# Nanobody mutations at the interface with a Rhizobiaceae helix-turn-helix protein

The target was a helix-turn-helix domain-containing protein from Rhizobiaceae.

Target sequence, possibly a single domain: MNPYSEPERLTIMLACCYKASQQHFSHLPLRYLISPPNHMLDAALARQVALYIFHEEFNVPRRRIVSMLGIARSTMLMAVRVIEARRADGVFDRMYHRVASRAGDLFMAELAKAAEAA

Starting nanobody binder, numbered sequentially rather than by an antibody scheme: QVKLEESGGGLVQAGGSLRLSCAASERTFSIRLMAWFRQAPGAEREFVAVIDWRDGSTYYADSVKGRFTISRDNAKVTVYLQMNNLKREDTAVYFCAVSYLRIGAGLEKRYAYWGQGTQVTVSS

Here is the predicted structure of the unmutated complex.
Amino acid sequence: MNPYSEPERLTIMLACCYKASQQHFSHLPLRYLISPPNHMLDAALARQVALYIFHEEFNVPRRRIVSMLGIARSTMLMAVRVIEARRADGVFDRMYHRVASRAGDLFMAELAKAAEAA
Amino acid sequence: QVKLEESGGGLVQAGGSLRLSCAASERTFSIRLMAWFRQAPGAEREFVAVIDWRDGSTYYADSVKGRFTISRDNAKVTVYLQMNNLKREDTAVYFCAVSYLRIGAGLEKRYAYWGQGTQVTVSS
């Protein structure tokens, strides 16, 4: 059922998080979520949603994410703080849960494809 | 890969108790949930209980609340299900399962790895 090594699994999980967030922020090309242009606040937010889901829902420690992405620790801490603050708003929190659920769906589909290919 | 081994099933009288165990072969920060599901003959598999490996919080199906307790041993990546005051309707194969994510904790589709199951039979 789980054909991936841990590093491969984490890479796929992160890709699913980015994809799910991009599907909500669908005006943005995926590359802007991965590397947001300076001052593009919606791209930065979309990235923060993806990173938060990777940390909070997939249980990946902040240190591991920082190491994987080569981003500043402060960038990861800010993502957590911003999303937690925004989740106090019910409309945002409902959107968050839809995106998180989508990330989970995408990841389980990847696992299923890998199992079939075996 | 994560391998799950359940144990502790058997035959027990109504009102009795059993303790199930499930040991996982892999300890990793990416395991988020460990859960028990059960399947009675001719029925769909149903959620019983889950423990969140990150913070230790627990959730139970209404049918078992107050009678069943899920717990863990962090040193041995092992989850337990203490089943008290057992009833005939608790008869089922009990499955241990692991998920990498918290969303959808009661949904079997979220669980990546499953044990082979252990039979619990409650007699009158």

All structures and binding changes were computational predictions, not laboratory measurements.

## CDR3 beside the target helix bearing D105 and M108

In step 1, adding R110Y to the binder's CDR3 was predicted to make binding much tighter. The arginine had formed a salt bridge with target D105, hydrogen-bonded to S101 and rested against G104. The tyrosine lay across target G104, D105 and M108 and hydrogen-bonded to D105, while binder L101 gained contact with target F107. Glycine leaves room on a helix surface, and a flat ring covering it probably outweighed the lost charge pair. This variant became the current lead.

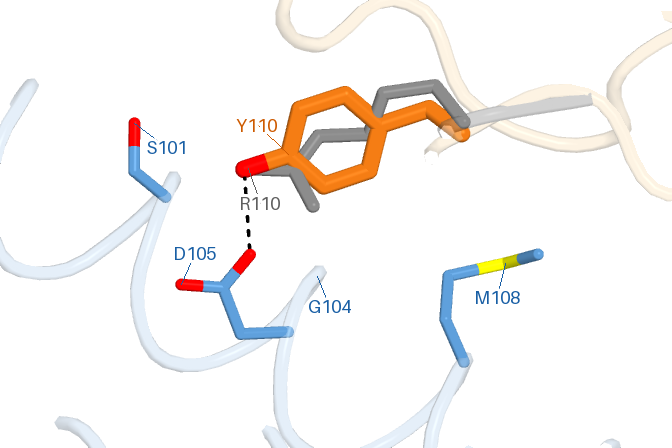
R110Y with target S101, G104, D105 and M108, showing the old side chain in gray, the new one in orange and target residues in blue. Here and below, any dashes link polar atoms that lie close in one sampled model; a bond that most other predictions lack is treated as absent in the text.

Carrying Y110W in step 2, the binder was predicted to be weaker than the current lead. Tryptophan covered the same stretch of helix and also touched target S101, but the hydrogen bond to D105 disappeared, as did the contact between binder L101 and target F107. A larger ring evidently could not substitute for tyrosine's shape and hydroxyl, and Y110 was kept.

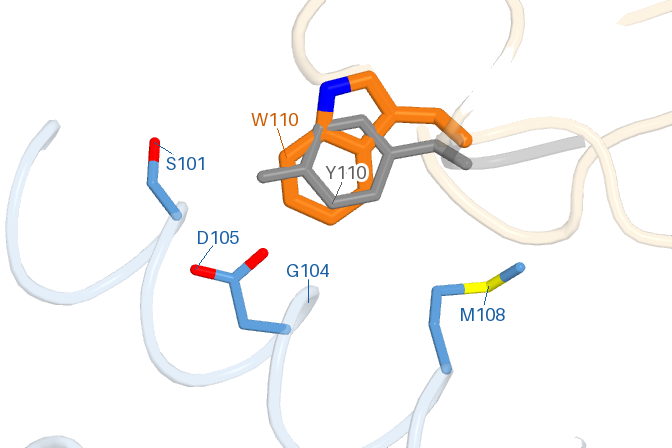
Y110W with target S101, G104, D105 and M108.

For A112P in step 3, also in CDR3, the computed verdict was steady binding. Alanine had only grazed target M1, M108 and L111, whereas proline settled against M108 and L111. Neighboring binder Y113, however, lost its contacts with target M1 and N2. The gain and loss may have cancelled, and the mutation was not adopted.

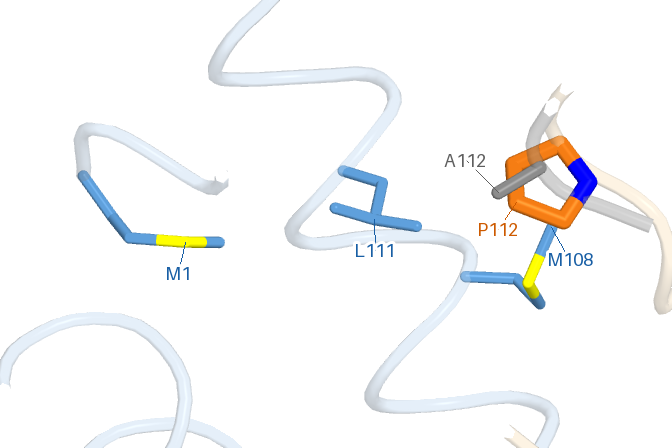
A112P with target M1, M108 and L111.

## CDR1 position 32 and the CDR3 contact surface

The R32L variant of step 4, in CDR1, was predicted to bind about as well as the current lead. Arginine had hydrogen-bonded to the backbone of target E56 and leaned against the loop residue N59. Leucine kept only the N59 contact, which suggested that neither the positive charge nor that hydrogen bond was indispensable. The lead retained R32.

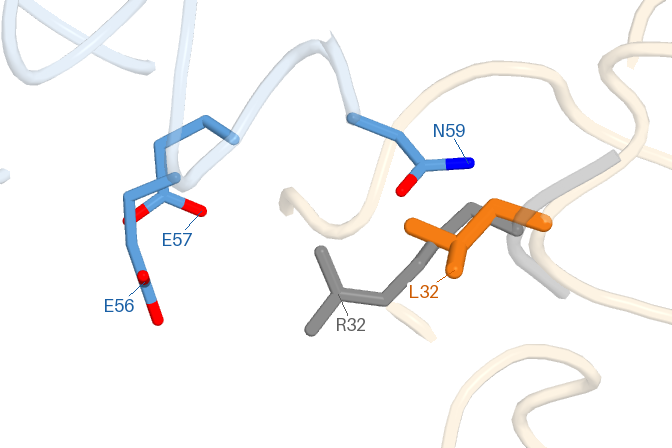
R32L with target E56, E57 and N59.

In step 5, adding R32Q was expected to make binding much weaker, and the mutation was discarded. Glutamine stayed against target N59 and hydrogen-bonded to it instead of to the E56 backbone. In CDR3, binder L101 gained contact with target G104, while binder I103 lost target F58. Since leucine had given up the E56 bond without penalty, a shift in CDR3 may have contributed, although the size of the drop remained unexplained.

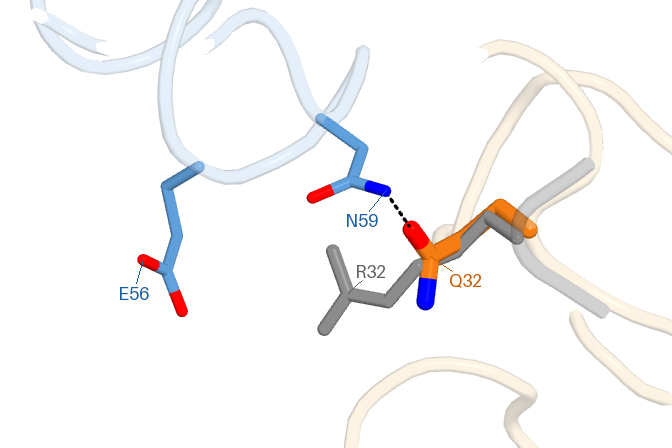
R32Q with target E56 and N59.

Carrying the CDR3 mutation I103T in step 6, the binder was modelled as weaker than the current lead. Isoleucine had nestled against target E57, F58 and A100. Threonine hydrogen-bonded to E57 and touched A100 and S101 but no longer reached F58, and binder L101 lost target F107. New polar bonds apparently did not repay the lost hydrophobic contact, so I103 stayed.

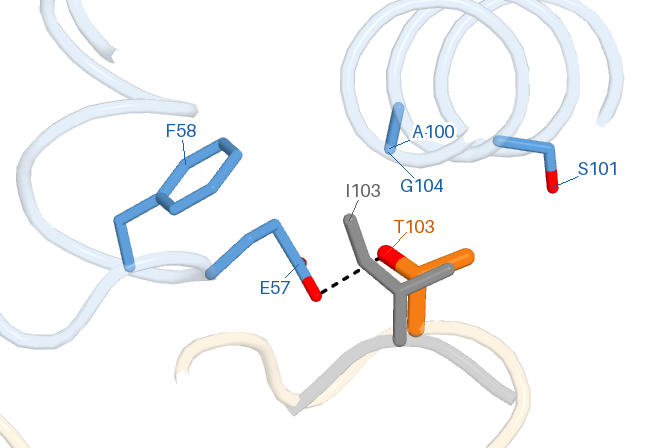
I103T with target E57, F58, A100, S101 and G104.

For R32M in step 7, the computed verdict was worsened binding, and the lead was unchanged. Like leucine, methionine kept the contact with target N59 and gave up the bond to the E56 backbone. Unlike leucine, it also cost binder I103 its contact with target F58. Hydrophobicity alone therefore did not seem sufficient at this CDR1 position.

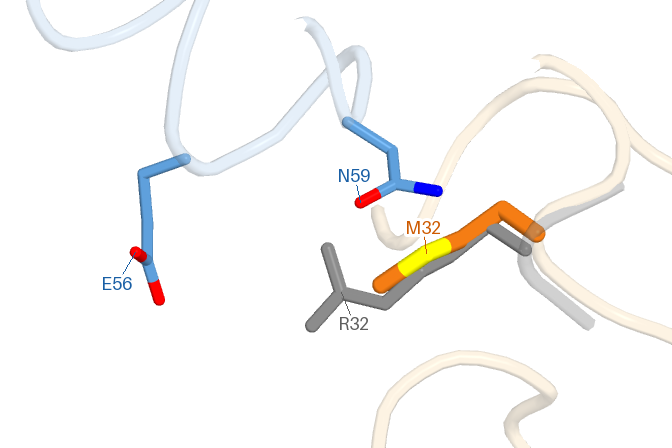
R32M with target E56 and N59.

The Y110S variant of step 8 was predicted to be a much weaker binder than the current lead and was dropped. Where tyrosine had spanned target G104, D105 and M108, serine made no stable contact, and binder L101 again lost target F107. Bonds gained from binder E26 and Y100 to target R9 did not compensate. A hydroxyl was probably of little use without a ring to cover the helix and carry it to D105.

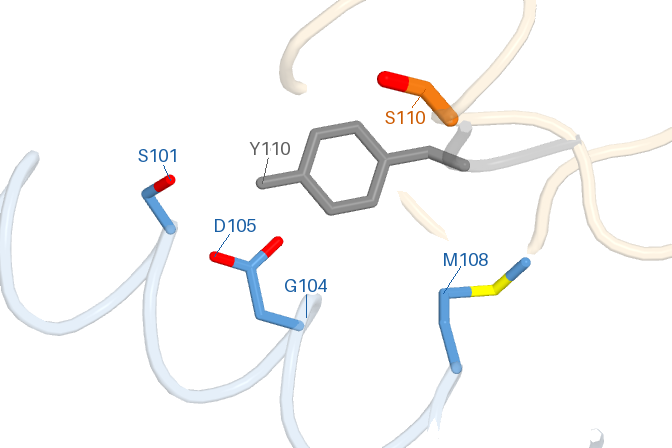
Y110S with target S101, G104, D105 and M108.

In step 9, adding L101H to CDR3 was predicted to make binding much weaker. Leucine had sat in a hydrophobic cluster formed by target F58, F107 and M108. Histidine still touched the phenylalanines but lost M108. Its polar ring nitrogens were probably costly to bury among side chains that offered no good hydrogen-bonding partner, and L101 was retained.

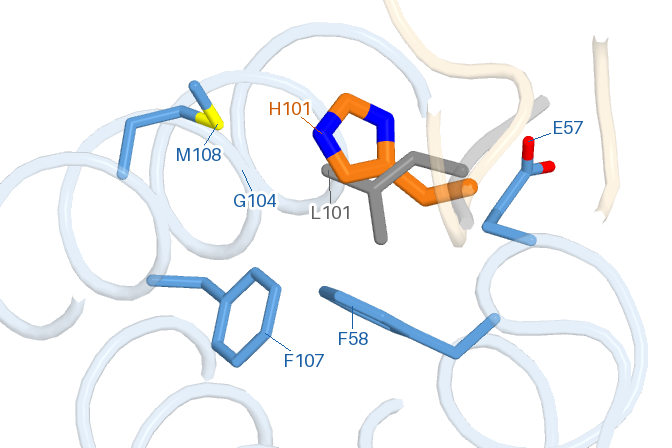
L101H with target E57, F58, G104, F107 and M108.

Carrying R32Y in step 10, the binder was expected to be weaker than the current lead, so R32 remained. Tyrosine preserved both the bond to the target E56 backbone and the N59 contact, and it also touched E57. Binder I103 nevertheless lost target F58, as it had with glutamine and methionine but not leucine. The outcomes at position 32 thus seemed to follow the seating of CDR3 more closely than the residue's own contacts.

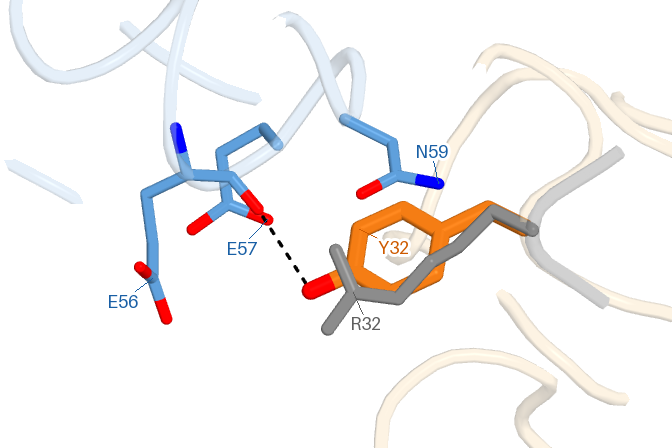
R32Y with target E56, E57 and N59.

For Y111T in step 11, the computed verdict was sharply worsened binding, and the mutation was rejected. Neither side chain at this CDR3 position did more than brush target M108, so direct contacts did not explain the result. Elsewhere, binder L101 lost target F107 and binder S30 lost a hydrogen bond to target R9, while binder R54 gained contacts with target H55 and E56. The tyrosine may have supported the conformation of CDR3 from within the nanobody.

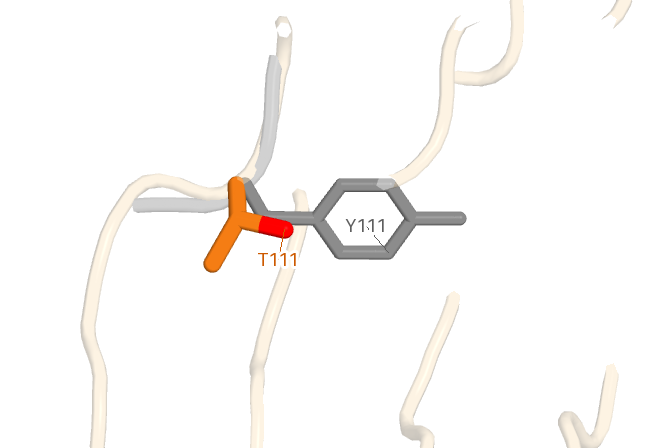
Y111T, with no target residue near enough to be drawn.

## The CDR1 rim and the target's acidic patch

The F29N variant of step 12, in CDR1, was predicted to be essentially no different from the current lead in binding. Phenylalanine had made only glancing contact with target E6 and N59, and asparagine merely skimmed N59. Binder R102 gained some contact with target E56. The aromatic ring seemed to contribute little at this rim position, and the lead kept F29.

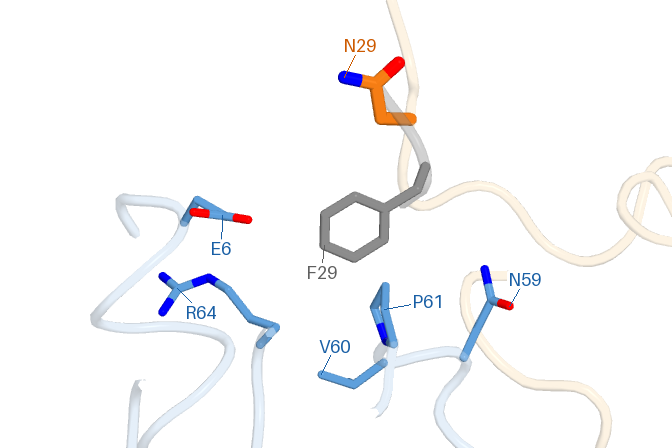
F29N with target E6, N59, V60, P61 and R64.

In step 13, adding I31Y to CDR1 was predicted to make binding tighter. Both side chains only brushed target N59, so any benefit was probably indirect. Binder Y100 gained contact with target L111, and binder Y113 moved from target M1 to Y4. Binder I103 lost target F58, which showed that this loss did not always accompany weaker predicted binding. The variant, R110Y+I31Y, became the current lead.

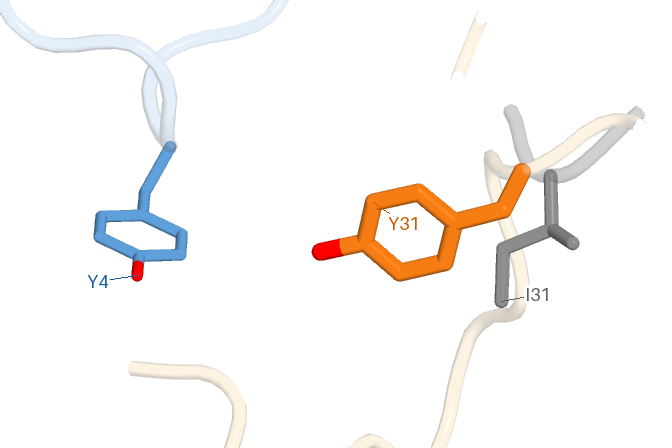
I31Y with target Y4.

Carrying Y31W in step 14, the binder was modelled as weaker than the current lead. Tryptophan, like tyrosine, hardly engaged target N59, and adjacent binder S30 gained a backbone hydrogen bond to that residue. These contacts did not account for the decline, although the bulkier ring may have fitted the loop less well. Y31 was kept.

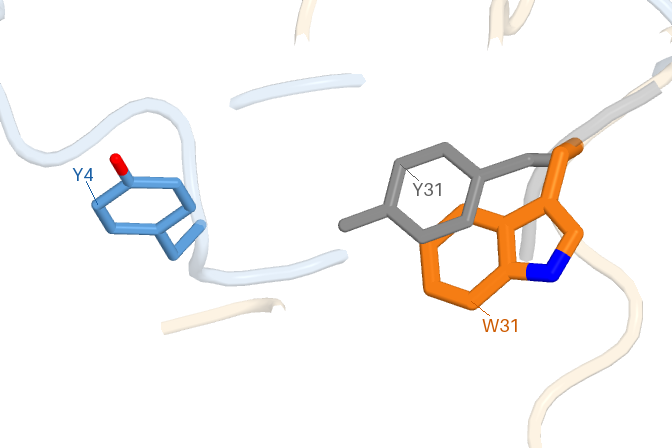
Y31W with target Y4.

For the CDR3 mutation R102Y in step 15, the computed verdict was worsened binding. Arginine had formed a salt bridge with target E56 and lain along E57, with a backbone-to-backbone hydrogen bond to the latter. Tyrosine preserved only the backbone bond, which needs no particular side chain. The adjacent glutamates appeared to favor a long, positively charged partner, and R102 stayed.

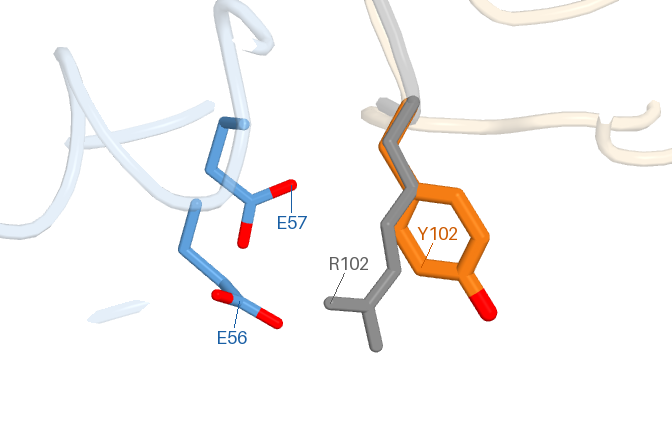
R102Y with target E56 and E57.

The S30V variant of step 16, in CDR1, was predicted to be a stronger binder than the current lead. Serine and valine alike made only marginal contact with target R9 and N59, but binder I103 regained target F58. The branched valine may have restricted CDR1 in a way that helped CDR3 settle, though its own contacts offered no explanation. R110Y+I31Y+S30V became the current lead.

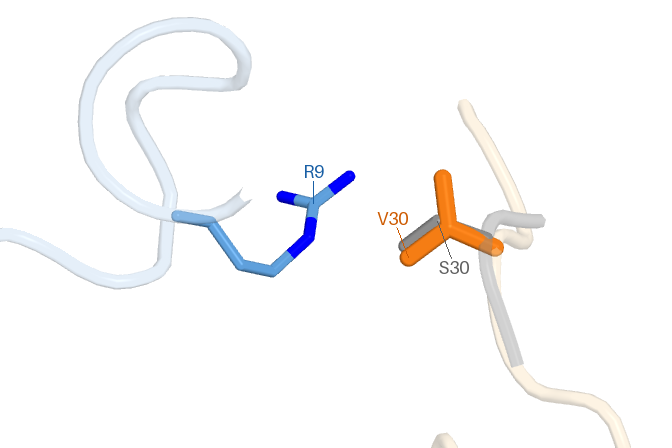
S30V with target R9.

## CDR3 position 110 against the target helix

In step 17, adding the reversion Y110R was predicted to make binding much weaker. In this lead, tyrosine had covered target G104, D105 and M108 and hydrogen-bonded to D105 and the S101 backbone. Arginine kept the S101 bond and restored the D105 salt bridge but gave up the surface coverage. Binder L101 also lost target F107, and binder I103 slipped off target E57 and F58. As in step 1, the ring seemed to be worth more than the charge, and Y110 was retained.

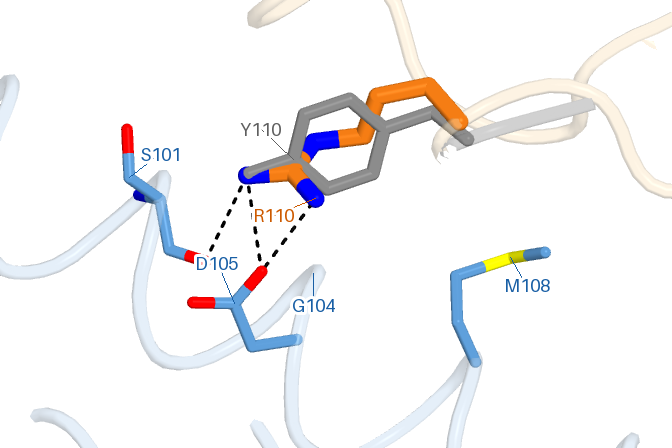
Y110R with target S101, G104, D105 and M108.

Carrying Y110H in step 18, the binder was expected to be much weaker than the current lead, which therefore stood. Histidine hydrogen-bonded to target D105 but lost the S101 bond and no longer lay across the helix. Binder L101 lost target F107, as with every other replacement of Y110. Only tyrosine had combined broad coverage with a bond to D105, which probably explained its advantage.

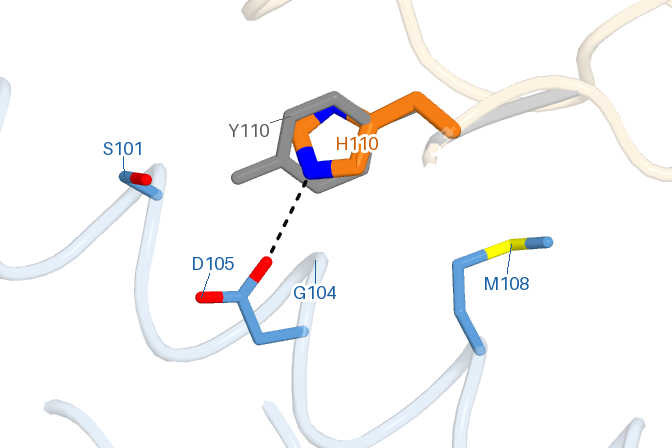
Y110H with target S101, G104, D105 and M108.

## The assembled interface

The best design overall was S30V+I31Y+R110Y. It was predicted to bind much more strongly than the starting nanobody, and its interface was modelled with confidence.

Final binder sequence: QVKLEESGGGLVQAGGSLRLSCAASERTFVYRLMAWFRQAPGAEREFVAVIDWRDGSTYYADSVKGRFTISRDNAKVTVYLQMNNLKREDTAVYFCAVSYLRIGAGLEKYYAYWGQGTQVTVSS

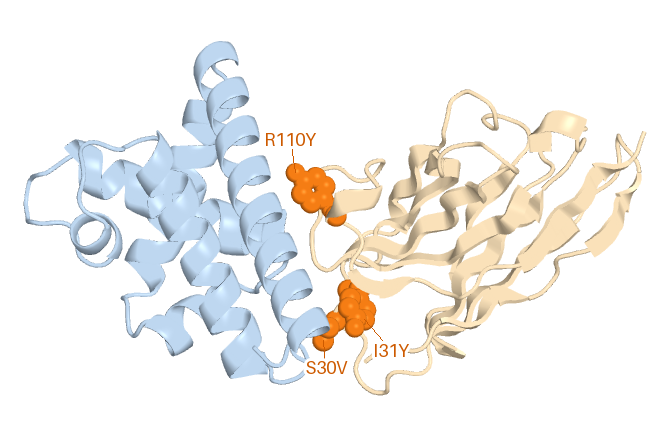
The whole final complex, with the target in pale blue, the binder in pale orange and side chains that differ from the start as orange spheres.

The predictions favored an interface carried mainly by CDR3, with nonpolar contacts at its center. Binder position 110 preferred tyrosine, covering target G104 and M108 while hydrogen-bonding to D105. Position 101 preferred hydrophobic leucine among target F58, F107 and M108, and position 103 preferred isoleucine against target F58 and A100. Position 102 favored arginine facing target E56 and E57, despite the like charge of nearby target R87. Binder Y100 lay against target R9, M13, F107 and L111, while binder R54 and K109 formed salt bridges with target E56 and D105, respectively, but these positions were never varied.

At the margins, the predictions favored binder V30, Y31 and Y111, apparently for indirect reasons, and either arginine or leucine at position 32. They disfavored more polar residues at 101 and 103, a neutral ring at 102, threonine at 111, tryptophan at 31, glutamine, methionine or tyrosine at 32, and every tested alternative to tyrosine at 110. In these models, an added hydrogen bond or salt bridge generally did not make up for lost coverage of the target's hydrophobic surface.